The starting design was an 87-residue minibinder that lay with its first β-strand along a strand of the target, a DUF1652 domain-containing protein from Pseudomonadaceae.

Target sequence: MTQFRRLDVEAVLHEAYPLFNFSCYREEGGRYSIRLSSQLADMPCTTVVGIHGDELSSAGRVRSLGLELIDSFID

Starting design: PSIEELNEEIYNYEVNVYYNLDGGPIVKVVIKLLKASDSAIERVINFARSLGGRVERLSSKAIAVEISRDKLKEVLIFVRDLMRRLK

Backbone model:
Amino acid sequence: MTQFRRLDVEAVLHEAYPLFNFSCYREEGGRYSIRLSSQLADMPCTTVVGIHGDELSSAGRVRSLGLELIDSFID
Amino acid sequence: PSIEELNEEIYNYEVNVYYNLDGGPIVKVVIKLLKASDSAIERVINFARSLGGRVERLSSKAIAVEISRDKLKEVLIFVRDLMRRLK
């Protein structure tokens, strides 16, 4: 069982936007990528890069980012 | 300079850029300008549209830009220069 001592970004996003799947990946340089897809149809997955750790520093910031990603990359 | 290098420079001006890894000549990016005024963001919108980009305002601080990959660099350079002048 993996122990999470930092904000669980995927849990925050799933709770806020249950019709979407989010997978958050840590990359080099303190950056992250998020892969998102809709559960509603055969919607393609979208992987978004360039996310700095500061964007993921609180549940509020994570929810705000998730909404922006949904609005811009998923109809 | 690469889009990655521009992203690093403008991050220091509190501008965050997220872009899609899905390939192709047309890219969609989200640009957050955390310290920019509404008029400054409108200038970015207008510039991106002048390059043929499709732009959507997402919030008071964020826009989505759909534009050719080559033109994205010009938009990011414009943003960098704009934010330098606001200091």

All structures and changes in binding described here were computed from a model's assessment of each variant's interface, and none was measured.

Backbone hydrogen bonds joined binder Tyr19 and Leu21 to target Val49 and Thr47, respectively. Binder Tyr18 rested on target Gly50, Ile51, Glu55 and Leu65, while binder Asn20, Lys28 and Val30 gathered around target Phe73. Polar contacts bordered this patch: binder Asn16 and Lys32 engaged target Glu55, with Lys32 also reaching Glu68. From the binder's first helix, Glu8 met target Arg31, and Tyr11 met target His52 and Asp54.

Each mutant was compared with the parent sequence, meaning the best design up to that point.

## Mutant 1: N20E

Asn20, in the binder's first strand, lay against target Phe73. Replacing it with glutamate made predicted binding weaker. The mutant could not be placed reliably on the target, perhaps because a charged carboxylate is costly to shield from water beside an aromatic ring.

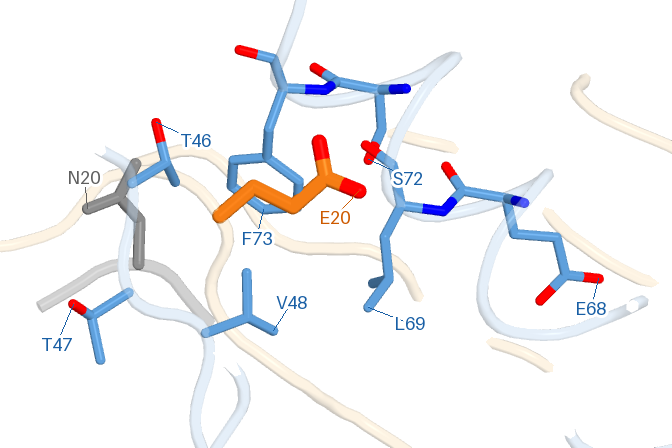
N20E overlaid on the parent's pose near target Ser72 and Phe73, with the old side chain in gray, the new one in orange and target residues in blue. Dashes in these pictures mark polar contacts in a single prediction; some don't hold up in repeat predictions, and the text doesn't count them.

## Mutant 2: Y19I/V30T

Binder Tyr19 met target Val49 through both backbone pairing and packing, and Val30, in the second strand, touched target Phe73. With both substituted, predicted binding was much weaker and the binding mode uncertain. Isoleucine removed an aromatic surface and threonine introduced a hydroxyl at a nonpolar contact, so either could have been responsible.

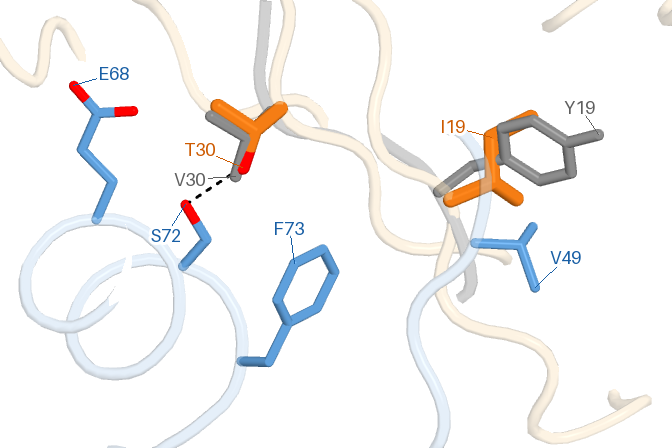
Y19I/V30T, shown with target Val49, Glu68, Ser72 and Phe73.

## Mutant 3: E8L

Leucine replaced Glu8, which formed a salt bridge from the binder's first helix to target Arg31. Weaker predicted binding followed, and no dependable structure of the complex emerged. Leucine can pack against arginine but cannot complement its charge, making the lost ion pair a likely cause.

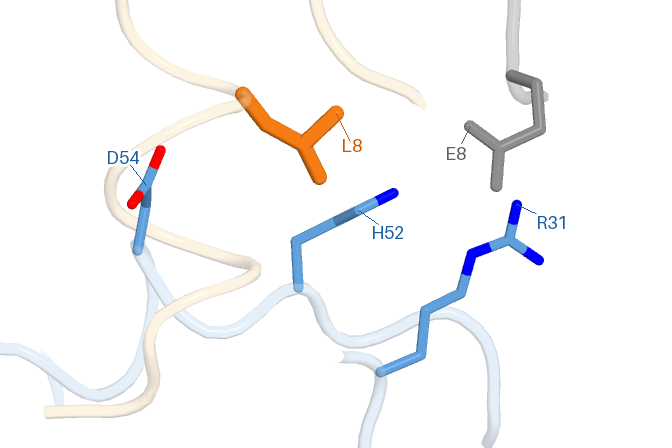
E8L superimposed on the parent's pose beside target Arg31, His52 and Asp54.

## Mutant 4: E4D

This substitution shortened Glu4, a residue of the binder's first helix with no persistent target contact. Predicted binding became much weaker, and the binder's position was unresolved. The contacts did not explain this, although aspartate's lower helix propensity may have mattered.

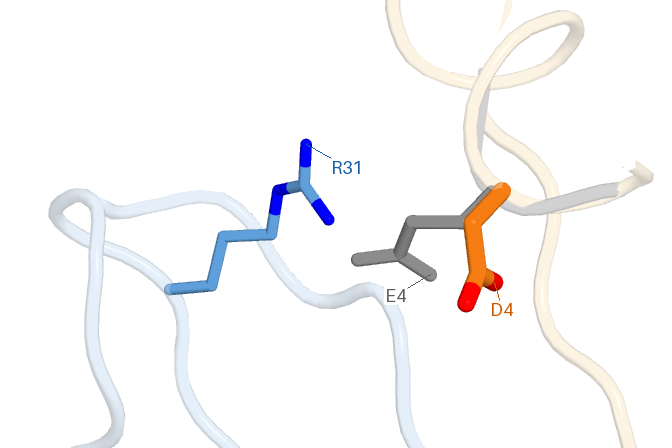
E4D overlaid on the parent's pose, with target Arg31.

## Mutant 5: N7Q

Asn7, also in the binder's first helix, only grazed target Gly50 and His52. Lengthening it to glutamine made predicted binding much stronger, and this mutant became the parent sequence.

Gln7 merely brushed Gly50. Elsewhere, binder Asn16 stopped packing against target Glu55, though their hydrogen bond remained, and binder Lys28 no longer rested on target Ser72. These changes offered no clear reason for the gain. Glutamine suits helices better than asparagine does, so it may have steadied the helix carrying Glu8 and Tyr11.

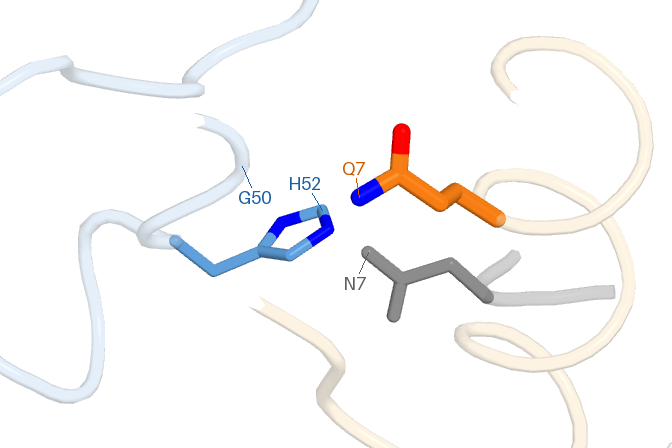
N7Q, shown with target Gly50 and His52.

## Mutant 6: L21M

Leu21, in the loop after the binder's first strand, made a backbone hydrogen bond to target Thr47 and leaned on Val49. Methionine here gave much weaker predicted binding, with no well-defined docking. Because methionine is also hydrophobic, the result suggested that leucine's branched shape mattered.

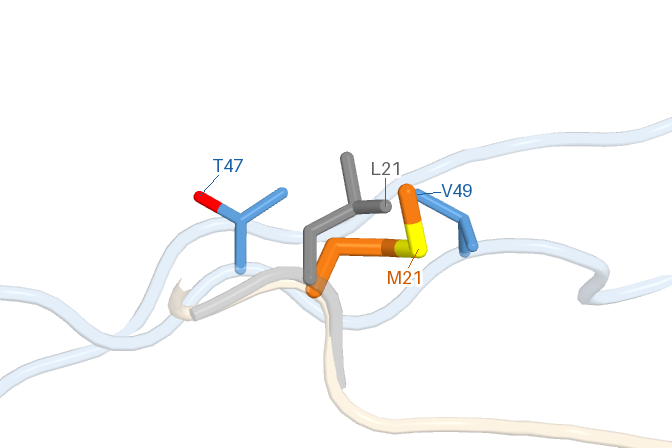
L21M placed on the parent's pose beside target Thr47 and Val49.

## Mutant 7: L21N

The same leucine, adjoining target Thr47 and Val49, was next changed to asparagine. Predicted binding was again much weaker, and the complex could not be modelled with confidence. Asparagine branches at the same point as leucine, but its polar amide was probably a poor partner for valine.

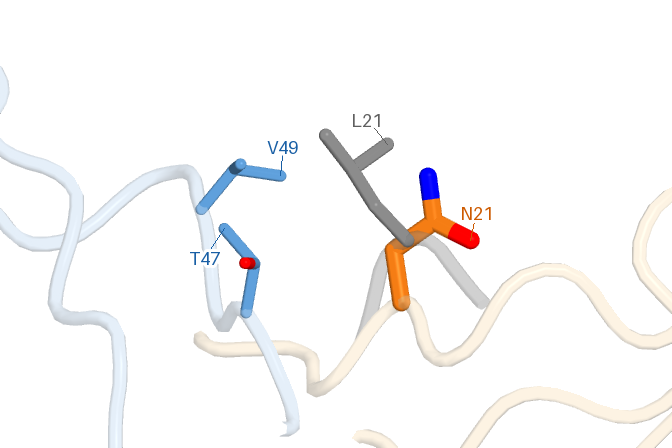
L21N overlaid on the parent's pose, with target Thr47 and Val49.

## Mutant 8: N16K

In the binder's first strand, Asn16 was hydrogen-bonded to target Glu55. Substituting lysine left predicted binding much weaker and the binder without a reliable placement. Although lysine complements glutamate in charge, it may have been too long for this site, or unwelcome where binder Lys32 already engaged Glu55.

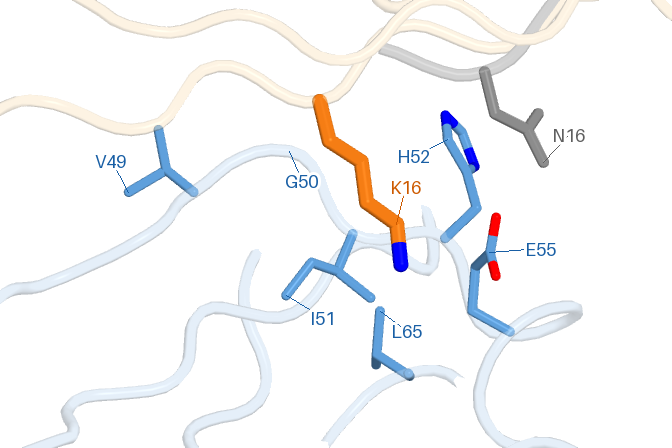
N16K superimposed on the parent's pose near target Ile51, His52 and Glu55.

## Mutant 9: Y11N/Y18W

Binder Tyr11 lay against target His52 and hydrogen-bonded to Asp54. In this parent sequence, binder Tyr18 nestled among target Val48, Gly50, Ile51, Leu65, Leu69 and Phe73, with a hydrogen bond to Glu68. The double mutant showed weaker predicted binding.

Asn11 touched target Arg31 instead of the tyrosine's partners, while Trp18 occupied much the same hydrophobic patch without the hydrogen bond. The binder's salt bridges from Glu8 to Arg31 and from Lys32 to Glu55 disappeared, although its Lys28 regained target Ser72. The polar losses plausibly outweighed the new packing, but neither substitution could be singled out.

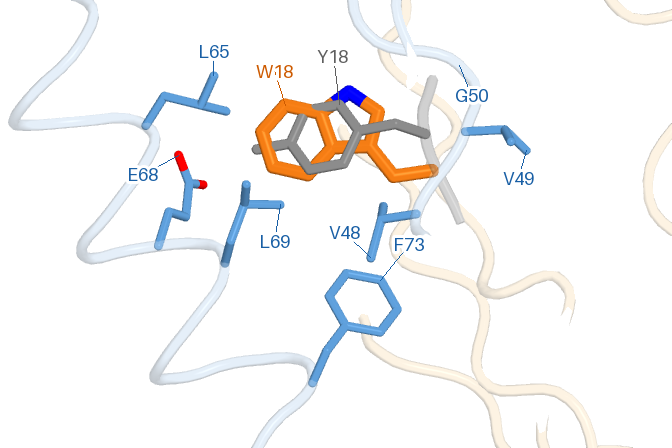
Y18W among target Val48, Leu65, Glu68, Leu69 and Phe73.

## Mutant 10: L21V/K87Q

Valine replaced binder Leu21 beside target Thr47 and Val49, and glutamine replaced the terminal Lys87, which had no lasting target contact. Predicted binding proved much weaker, with no trustworthy arrangement of the chains. Valine may have been too short to reach Val49, in keeping with the earlier sensitivity of position 21, though K87Q could have contributed.

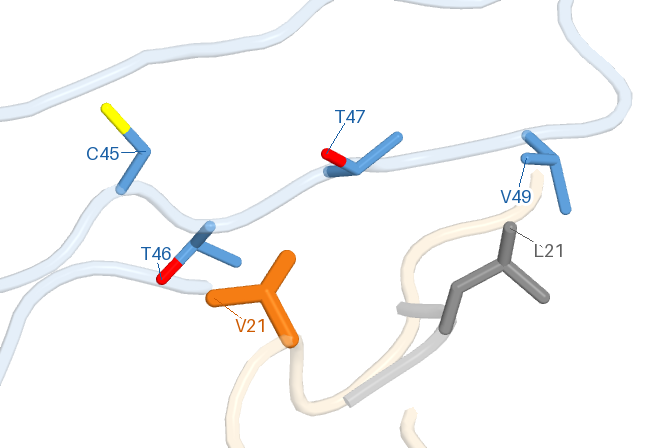
L21V laid over the parent's pose near target Cys45, Thr46, Thr47 and Val49.

## Mutant 11: E8Q/K28Q

Two charged binder residues became glutamine: Glu8, paired with target Arg31, and Lys28, which reached from the second strand to target Phe73. The result was much weaker predicted binding and an ill-defined complex. Removing the charge at position 8 may have hurt, as suggested by E8L, and glutamine at 28 offered less aliphatic surface to the ring.

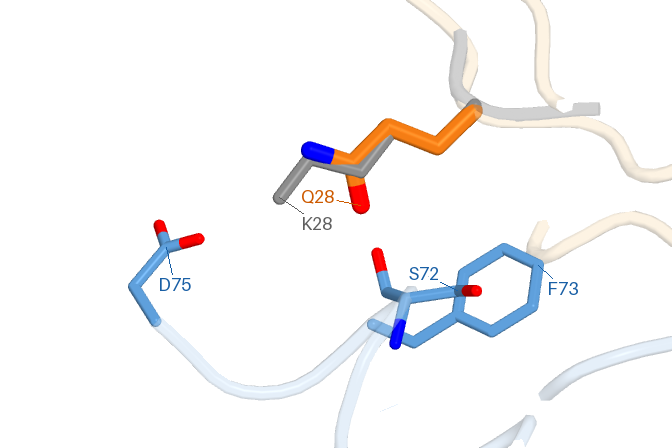
K28Q overlaid on the parent's pose beside target Ser72, Phe73 and Asp75.

## Mutant 12: Y19L

Binder Tyr19, the strand partner of target Val49, was this time substituted alone. With leucine there, predicted binding was much weaker.

Leu19 kept both the backbone hydrogen bond and the packing with Val49. However, neighbouring Tyr18 lost target Leu69 and switched its hydrogen bond from Glu68 to Glu55, while binder Lys28 bonded to the backbone of target Ser72. The ring at position 19 may therefore have helped to seat the strand, which would also fit Y19I/V30T.

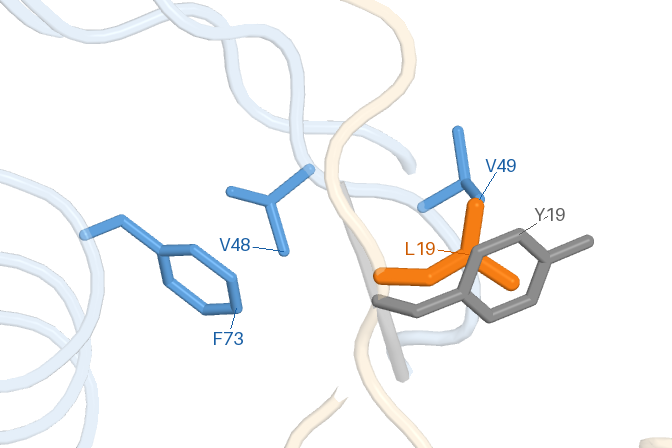
Y19L, shown with target Val48, Val49 and Phe73.

## Mutant 13: Y11L/N16H

These substitutions altered binder Tyr11, which contacted target His52 and Asp54, and binder Asn16, which bonded to target Glu55. Together they made predicted binding much weaker and left the docking in doubt. Leucine had no hydroxyl to offer Asp54, and histidine may have fitted poorly beside Glu55, but their effects were not separable.

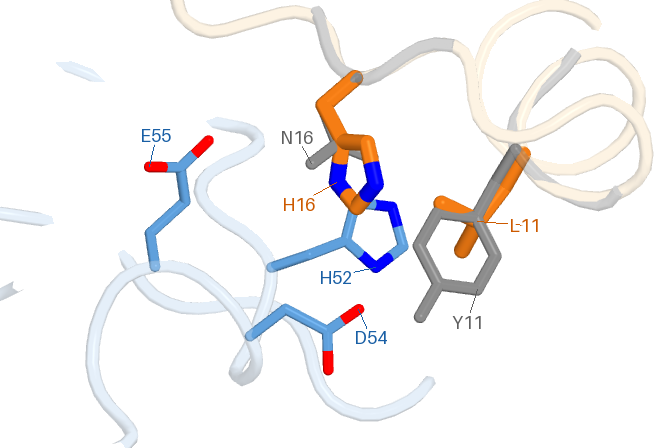
Y11L/N16H placed on the parent's pose near target His52, Asp54 and Glu55.

## Mutant 14: Y18F/K28R

Binder Tyr18, seated in the hydrophobic patch and bonded to target Glu68, became phenylalanine, while binder Lys28, against target Phe73, became arginine. Predicted binding was much weaker despite the conservative chemistry, and no contacts could be assigned reliably. The missing hydroxyl, the bulkier guanidinium group or both might have been responsible.

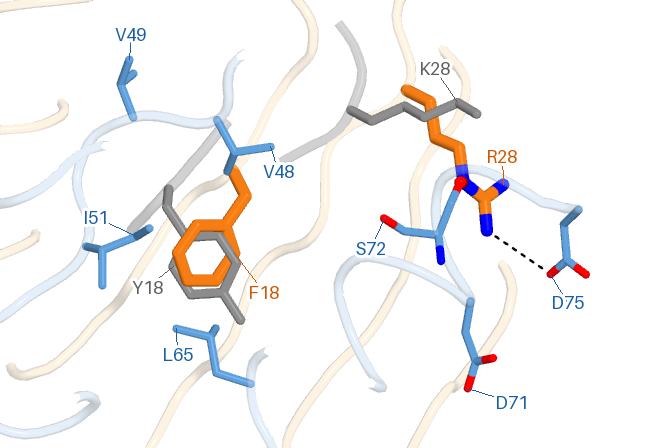
Y18F/K28R, shown with target Val48, Ile51, Leu65, Ser72 and Asp75.

## Mutant 15: E14G/A64L

Neither Glu14, in the loop before the binder's first strand, nor Ala64, in its fourth strand, consistently touched the target. Substituting both gave stronger predicted binding, and the pair was carried into the parent sequence.

Leu64 now reached target Ser72, whereas Gly14 still had no stable partner. The larger side chain may have extended the interface, and glycine may have eased the turn or removed a charge near an acidic surface. Neither was tested alone.

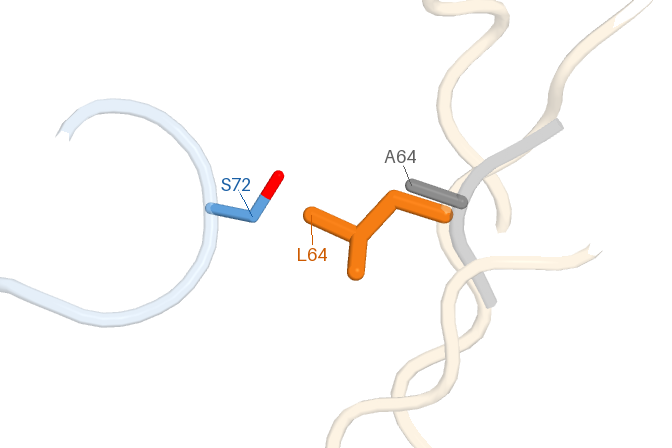
A64L, shown with target Ser72.

## Mutant 16: N16K/Y18L

Lysine replaced binder Asn16, the partner of target Glu55, and leucine replaced binder Tyr18, which spanned the hydrophobic patch and bonded to target Glu68. Relative to the new parent sequence, predicted binding was weaker.

Lys16 only skimmed Glu55. Leu18 retained target Gly50, Ile51 and Phe73 but lost Val48, Leu65, Leu69 and the hydrogen bond. Binder Lys32 and Leu64 also ceased packing against target Glu55 and Ser72, respectively. Leucine probably underfilled the patch, although N16K had already been unfavourable alone in the previous parent sequence.

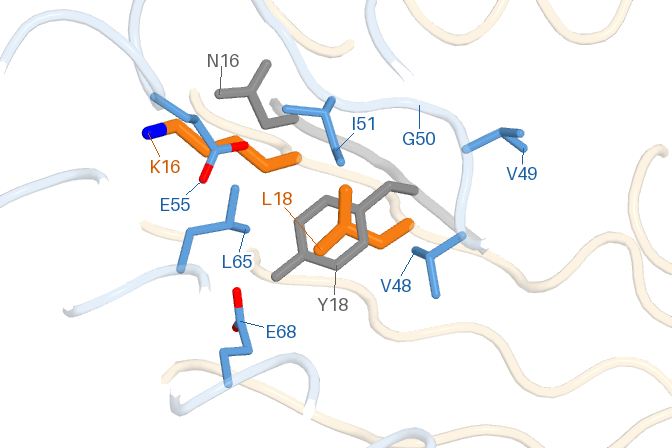
N16K/Y18L, shown with target Val48, Ile51, Glu55, Leu65 and Glu68.

## The preferred design and its interface

The best design overall was N7Q/E14G/A64L, with a confidently modelled interface and much stronger predicted binding than the starting design.

Final sequence: PSIEELQEEIYNYGVNVYYNLDGGPIVKVVIKLLKASDSAIERVINFARSLGGRVERLSSKAILVEISRDKLKEVLIFVRDLMRRLK

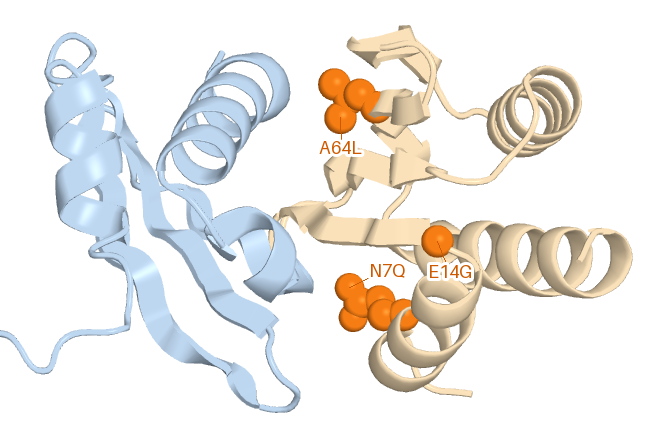
The whole final complex, with the target in pale blue, the binder in pale orange and side chains that differ from the start as orange spheres.

The predictions favoured a binder that paired its backbone with target Thr47 and Val49, presenting tyrosine at position 19 and leucine at 21. Tyrosine at 18 both covered the hydrophobic patch and bonded to target Glu68, while binder Asn20, Lys28 and Val30 surrounded target Phe73. Around this core, the binder matched the target's charged groups: Glu8 with Arg31, Tyr11 with Asp54, Asn16 with Glu55, Lys32 with Glu55 and Glu68, and Lys28 with Asp75. At the margins, glutamine was preferred at 7, as was the combination of Gly14 and Leu64. The preferences at 11, 18, 28 and 30 were less certain, since they rested on double mutants.

The changes to avoid, by these predictions, were a negative charge at binder position 20, lysine at 16, loss of the acid at 8, aliphatic replacements for the interface tyrosines, and even such mild substitutions as L21M and E4D.